The target was a prephenate dehydrogenase/arogenate dehydrogenase family protein from Francisella.

Target sequence, possibly a single domain: MQKRICIIGGNGEMGQMTQNIFSKFLPEYILTIFDENDWQTPEQKLANQDIVILSVPIYLTTEIIKRTIPYLSKGTILADYTSIKKRTSRLYVS

Starting nanobody, numbered sequentially along the chain: QVQLVESGGGLVQAGGSLRLSCAASGFTFGIILAHWYRQAPGKEREWVAAILWIIGLAHYADSVKGRFTISRDNAKNTVYLQMNSLKPEDTAVYYCNVEVPTDSYEEETYWGQGTQVTVSS

Predicted complex (target, then binder):
């Protein structure tokens, strides 16, 4: 069963880079791009994801995590890029 | 300056195990994707395994599934390859490789120098 991955902020610079890496090296995943307009109906793209990756500016990370969690299916892994200037990432499970 | 240093190679009898390490340093941003490749004498370099760093999601070539395990230590910027049930056909130089972002938000690929694994029958 193909894993489903959603990238919040996927049209930003880090999001575009992440899409390119998936396309080149990990094409077996089904990618969904979540951008600003998707906050009008977030459940359409956030439900039924296996993994959600946050690709947003670091100062928005906590706010976006809080907005995202209510729409996630149980067991969905939520991960973030903390910033381009830090060598960290965080993993969350809803 | 980005550096990748592989270690853990050596000579082992068939059926044995080895654990390879690849320590990454000298980059400003985090690793996005790490790979192991191998190249036997007279053959083309072959992909072995990959790990998506942010979530630790692993992928394997069919020839190594169930025998090899890729993992990473985020705190040490180190990727590992645990190789079990080794066969003579696993004999090769093993290379690690990482994808990291640049200041211009493009990916760059860095390669290690390789570590020799020799499996005797």
């Amino acid at each position: 069963m193909q894993k489903r991955i959603c990238i919040i902020g996927g049209n930003g610079e880090m999001g575009q880079m992440t899409q390119n890496i998936f396309s080149k090296f990990l094409p077996e995943y089904i990618l969904t791009i979540f951008d600003e307009n998707d906050w009008q109906t977030p459940e359409q793209k956030l439900a039924n994801q296996d993994i959600v990756i946050l690709s947003v500016p670091i100062y928005l990370t906590t706010e976006i995590i809080k907005r995202t969690i209510p729409y996630l299916s149980k067991g969905t892994i939520l991960a973030d890029y903390t910033s381009i200037k830090k060598r960290t990432s965080r993993l969350y499970v809803s | 300056q980005v550096q990748l240093v592989e270690s853990g190679g050596g000579l082992v009898q068939a059926g044995g195990s080895l654990r390879l390490s690849c320590a990454a340093s000298g980059f400003t941003f985090g690793i996005i994707l790490a790979h192991w490749y191998r190249q036997a004498p007279g053959k083309e370099r072959e992909w072995v395994a990959a790990i998506l760093w942010i979530i630790g999601l692993a992928h394997y070539a069919d020839s190594v599934k169930g025998r090899f395990t890729i993992s990473r230590d985020n705190a040490k910027n180190t990727v590992y390859l645990q190789m079990n049930s080794l066969k003579p056909e696993d004999t090769a130089v093993y290379y690690c490789n990482v994808e990291v972002p640049t200041d211009s938000y493009e990916e760059e690929t860095y390669w290690g120098q390789g570590t020799q694994v020799t499996v005797s029958s």

All structures and binding effects described here were computed rather than measured.

The first mutant combined F29S in the nanobody's CDR1 with P101I in CDR3, replacing residues that touched target K85 and M17, respectively. The pair was predicted to be harmless but brought no gain, so the starting design remained the parent sequence. S29 made a backbone hydrogen bond to target R87, and I101 reached target M14 and M17, perhaps offsetting the lost packing.

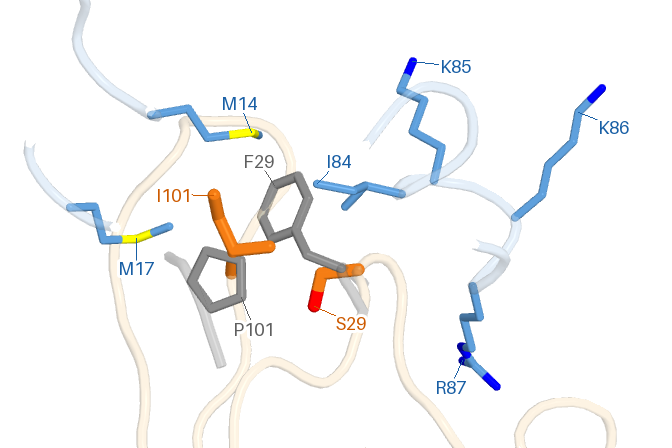
F29S and P101I near target M14, M17, K85 and R87, with old side chains gray, new ones orange and target residues blue. Dashes in these pictures mark polar contacts in a single prediction; the text counts only contacts that most of the models share.

I32L and Y105E altered a CDR1 isoleucine lying against target M17 and I21 and a CDR3 tyrosine against target E13 and M14. This mutant was predicted to bind better and became the parent sequence. L32 added target Y81, while in CDR2, I55 gained target I53 and L57 gained target I5 and F22. The extra hydrophobic packing may have outweighed repulsion between E105 and target E13, although neither substitution was tested alone.

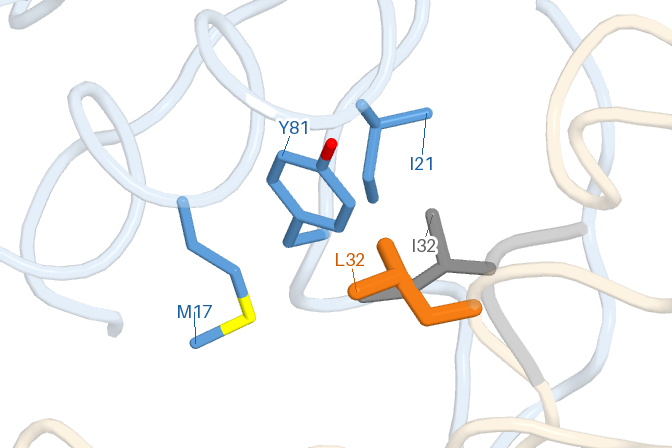
I32L beside target M17, I21 and Y81.

P101V replaced a proline that grazed target M14 and I84, and E105Y removed the negative charge beside target E13. Together they were predicted to be harmful. V101 packed against target M14 and I84, Y105 met target M14, and binder G30 formed a backbone hydrogen bond with target I84. These apparently favorable contacts did not explain the decline.

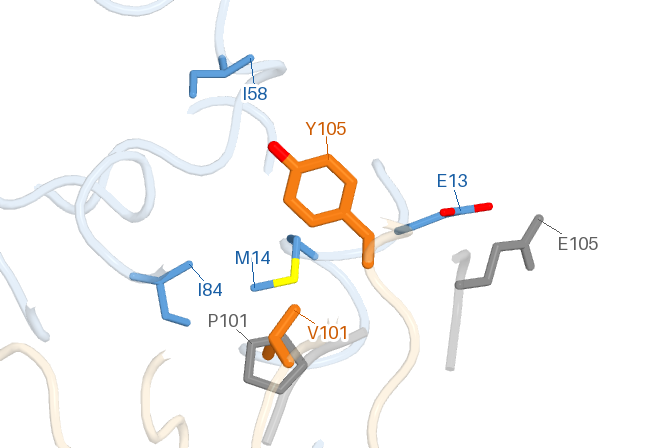
P101V and E105Y near target E13, M14 and I84, with the old binder superimposed on the new pose.

L32Y and S104Y introduced tyrosines where leucine had contacted target M17, I21 and Y81 and a CDR3 serine had brushed target E13. The mutant was predicted to bind far worse. It could not be placed reliably on the target, possibly because a large, polar-tipped ring did not fit the space around L32.

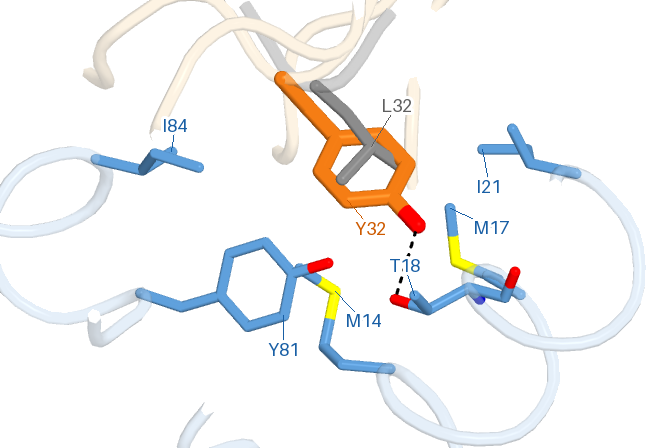
L32Y among target M14, M17, I21 and Y81.

L33P changed a CDR1 leucine resting on target I21 and F25, and P101R changed the proline at the edge of target M14 and I84. This combination was predicted to be very harmful, and no dependable binding mode emerged. Proline may have distorted CDR1, or arginine may have brought charge too near a nonpolar surface.

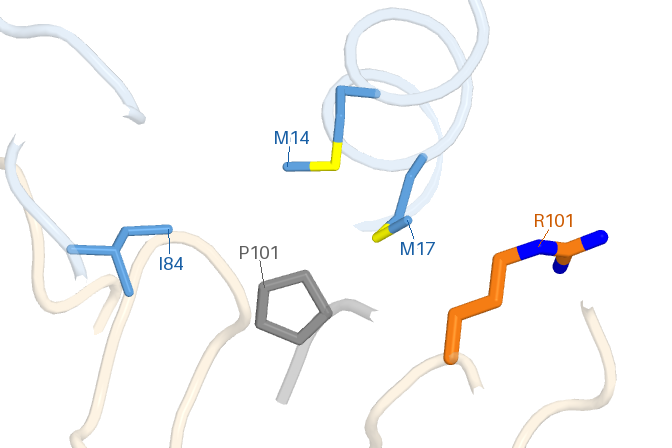
P101R near target M14, M17 and I84, with the mutant superimposed on the earlier pose.

The single substitution L57R replaced a CDR2 leucine nestled against target I5, F22, Y29 and I51. It was predicted to bind much worse, with an uncertain orientation. In this parent sequence, a charged side chain probably could not make up for leucine's hydrophobic packing.

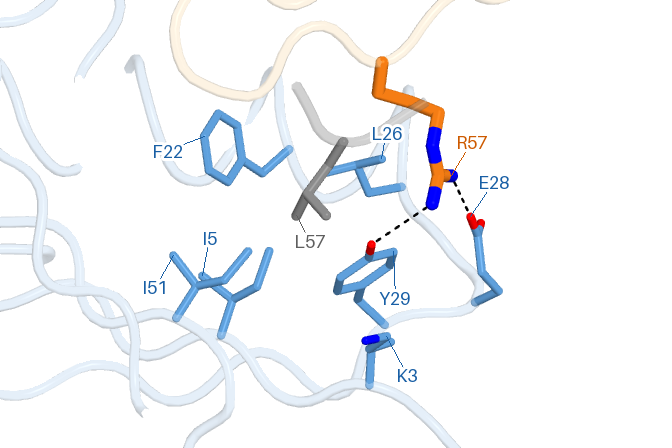
L57R among target I5, F22, Y29 and I51.

H35F, at a CDR1 contact with target F25, was paired with E105Y beside target E13. The mutant was predicted to bind worse. Both positions kept their partners, but the nanobody shifted. Gains included a salt bridge from binder E99 to target K24, whereas binder W47, I55 and L57 lost target F25, I53 and I5, respectively, which may have cost more.

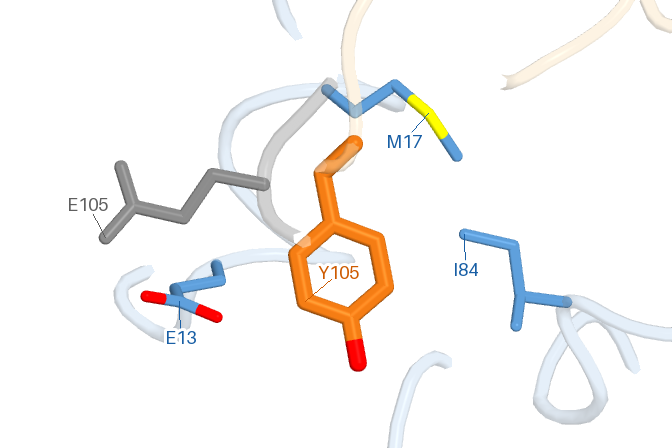
E105Y beside target E13, M17 and I84.

F29M and G30L changed neighboring CDR1 residues that only skimmed target I84. They were predicted to be harmless, without improving on the parent sequence, and were not retained. M29 contacted target I84 and K85, L30 contacted target Y81 and R87, and binder I54 gained target A79, D80 and S89. Why the added packing brought no benefit was unclear.

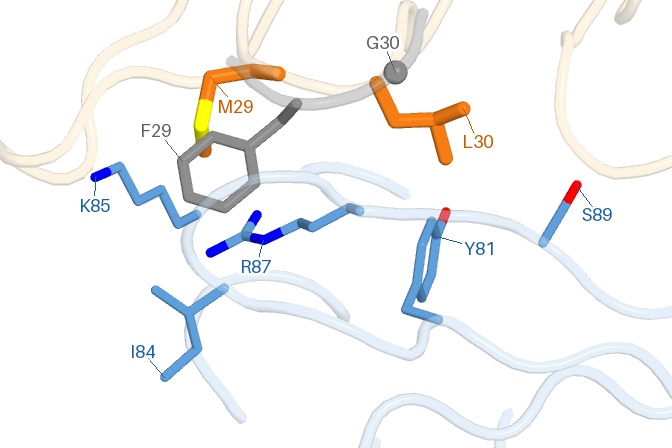
F29M and G30L near target Y81, I84, K85 and R87.

G30F and P101T replaced two residues in light contact with target I84, the proline also bordering target M14. Predicted binding was worse, and the complex was poorly defined. Since leucine had been tolerated at position 30, the bulky ring or the threonine seemed a likelier cause than loss of glycine itself.

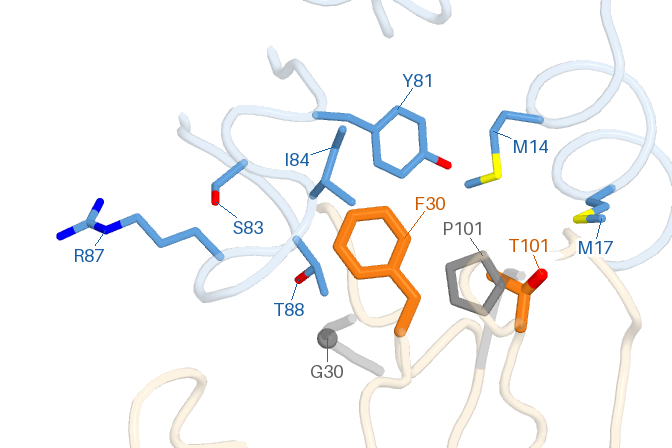
G30F and P101T near target M14, Y81 and I84.

E99D shortened a CDR3 side chain that scarcely reached target F25. The substitution was predicted to be harmful and left no reliable placement. Charge was unchanged, and the marginal contact offered little explanation.

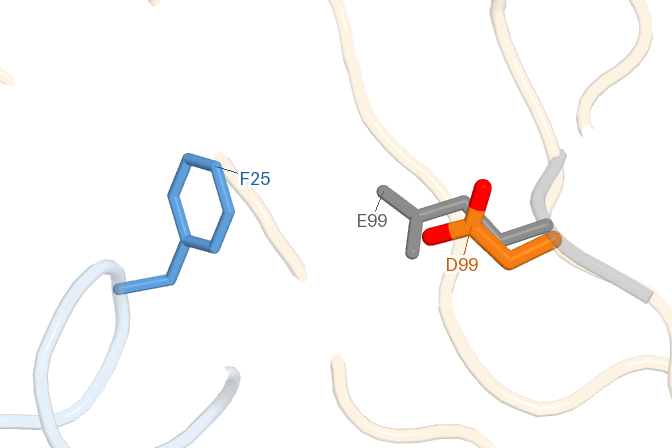
E99D beside target F25.

L32V shrank the residue touching target M17, I21 and Y81, while I54W enlarged a CDR2 residue touching target Y81 and I84. The mutant was predicted to bind far worse. No trustworthy contacts could be assigned, but valine may have left a gap, or tryptophan may have crowded the site.

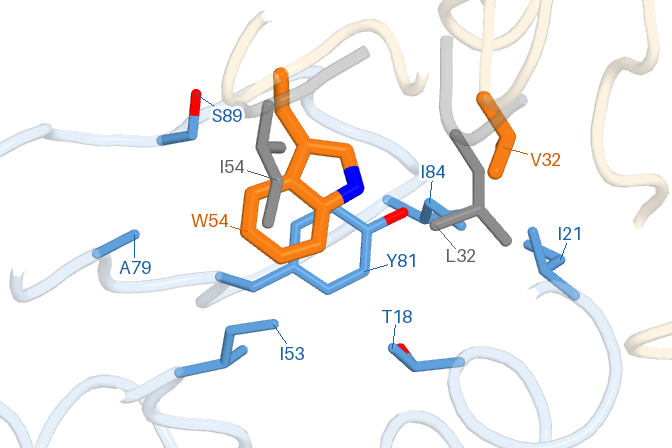
L32V and I54W near target I21, A79, Y81 and I84.

I54L alone moved the branch point of the side chain against target Y81 and I84. It was predicted to be helpful and entered the parent sequence. L54 lay along target A79, D80 and Y81, and binder F29 regained target K85. Because the two side chains share size and hydrophobic character, shape probably made the difference.

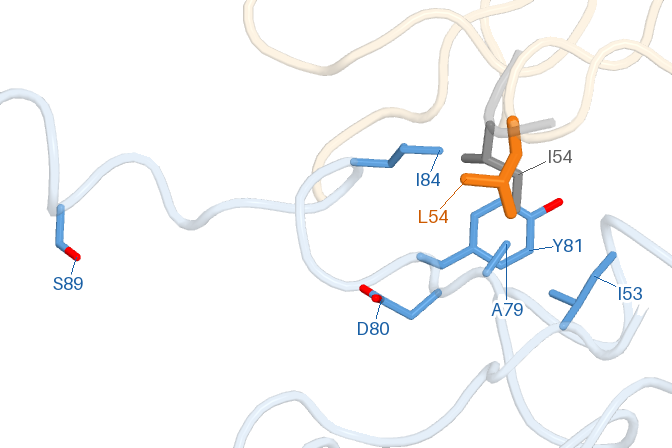
I54L beside target A79, D80, Y81 and I84.

A58T changed a CDR2 residue with a backbone hydrogen bond to target Y29, and E105Y again replaced the glutamate against target E13. This mutant was predicted to bind better, and both substitutions were carried forward. T58 preserved the hydrogen bond and Y105 covered target E13, M14 and I84, although binder L54 lost target D80. The broader aromatic contact may have helped, but earlier mutants containing E105Y had fared worse, suggesting a role for T58 or the surrounding sequence.

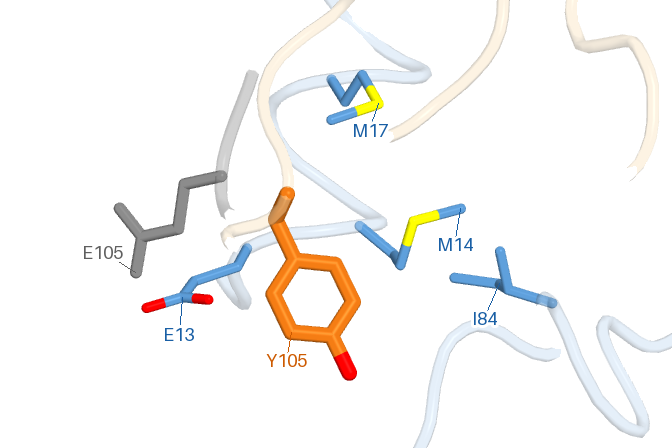
E105Y near target E13, M14, M17 and I84.

L33M exchanged the leucine on target I21 and F25 for methionine. The change was predicted to be harmful. M33 kept both partners, but binder W47 lost target F25 and binder L52 lost target I21, suggesting that the longer, more flexible chain unsettled neighboring packing.

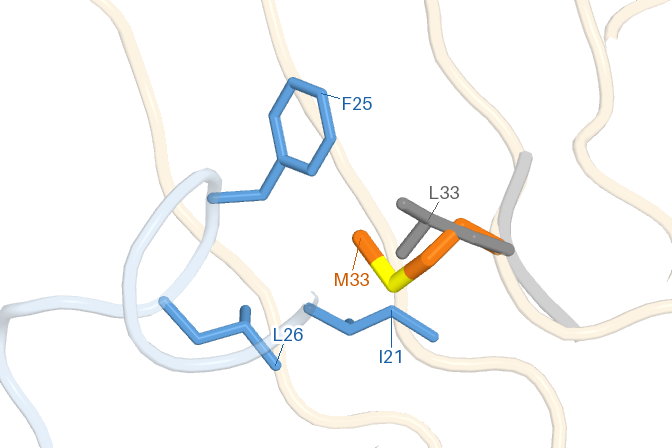
L33M beside target I21, F25 and L26.

L57R, E99T and P101A were introduced together. L57 had contacted target I5, F22, Y29 and I51, E99 had grazed target F25, and P101 had rested on target I84. The mutant was predicted to bind better and became the parent sequence. R57 lay against target F25 and hydrogen-bonded to target Y29, while T99 had no stable contact and A101 only brushed target M17. The nanobody shifted, with F27 and F29 engaging target K86 as H35 and W47 left target F25. Since L57R alone had been very harmful, the smaller CDR3 residues or the intervening substitutions may have allowed an orientation that suited arginine.

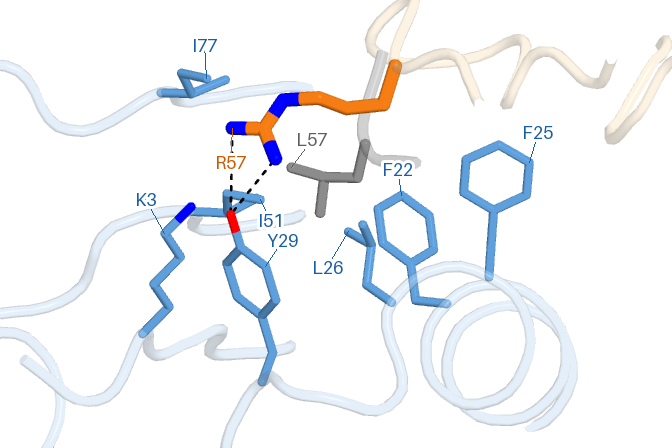
L57R among target F22, F25, L26 and Y29.

I51V and L52P in CDR2 were combined with Y105L. Binder I51 had barely reached target F25, L52 had contacted target F22, F25 and L26, and Y105 had covered target E13, M14 and M17. The set was predicted to be very harmful and gave no credible binding mode. Proline may have disrupted both the backbone and hydrophobic packing, though its effect was not isolated.

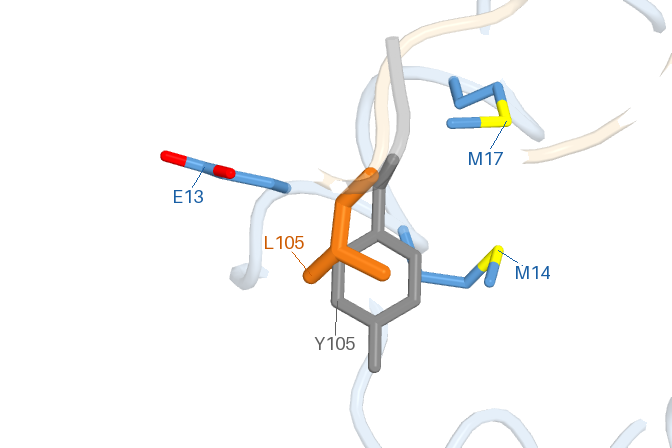
Y105L beside target E13, M14 and M17.

I51F and S104H enlarged binder residues at the fringes of target F25 and E13, respectively. The mutant was predicted to bind far worse. F51 found no steady partner and H104 remained peripheral. Despite some added packing elsewhere, binder H59 lost its hydrogen bond to the target F25 backbone, N74 lost target I84, and D103 lost its salt bridge to target K85, so the damage was probably indirect.

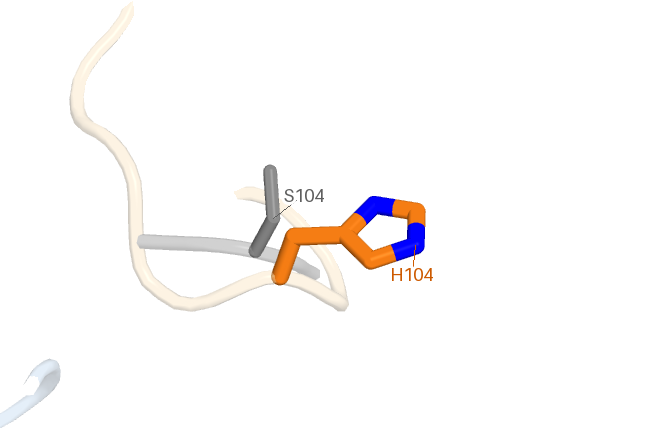
S104H, with no target residue close enough to be drawn.

The best design carried I32L, I54L, L57R, A58T, E99T and P101A, with Y105 restored, and was predicted to bind far better than the starting nanobody.

Final sequence: QVQLVESGGGLVQAGGSLRLSCAASGFTFGILLAHWYRQAPGKEREWVAAILWLIGRTHYADSVKGRFTISRDNAKNTVYLQMNSLKPEDTAVYYCNVTVATDSYEEETYWGQGTQVTVSS

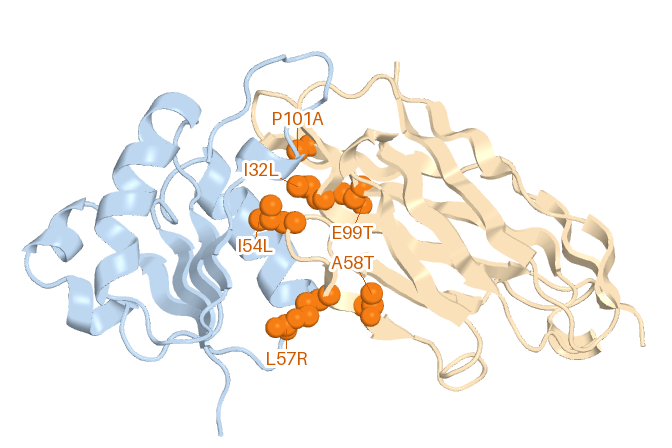
The final complex, with the target pale blue, the binder pale orange and side chains that differ from the start as orange spheres.

Overall, the predictions favored medium-sized aliphatic side chains against the target's helical M17, I21, F22 and F25 and its A79 to I84 segment. Leucines at binder positions 32, 33, 52 and 54 supplied this core, and single substitutions supported leucine over methionine at 33 and over isoleucine at 54. Aromatic residues flanked it, with binder F27 and F29 on the target's K85 to K86 loop and Y105 on target E13, M14 and M17. Polar contacts joined binder R57, H59, N74 and D103 to target Y29, the F25 backbone, the S83 backbone and K85, respectively.

Arginine at binder position 57 was favored only in a later background that included T99 and A101. The predictions disfavored aspartate at 99 and mutants carrying proline at 33 or 52 or large aromatic residues at 30, 32, 35, 51 or 54, although those prolines and aromatics were tested only alongside other substitutions.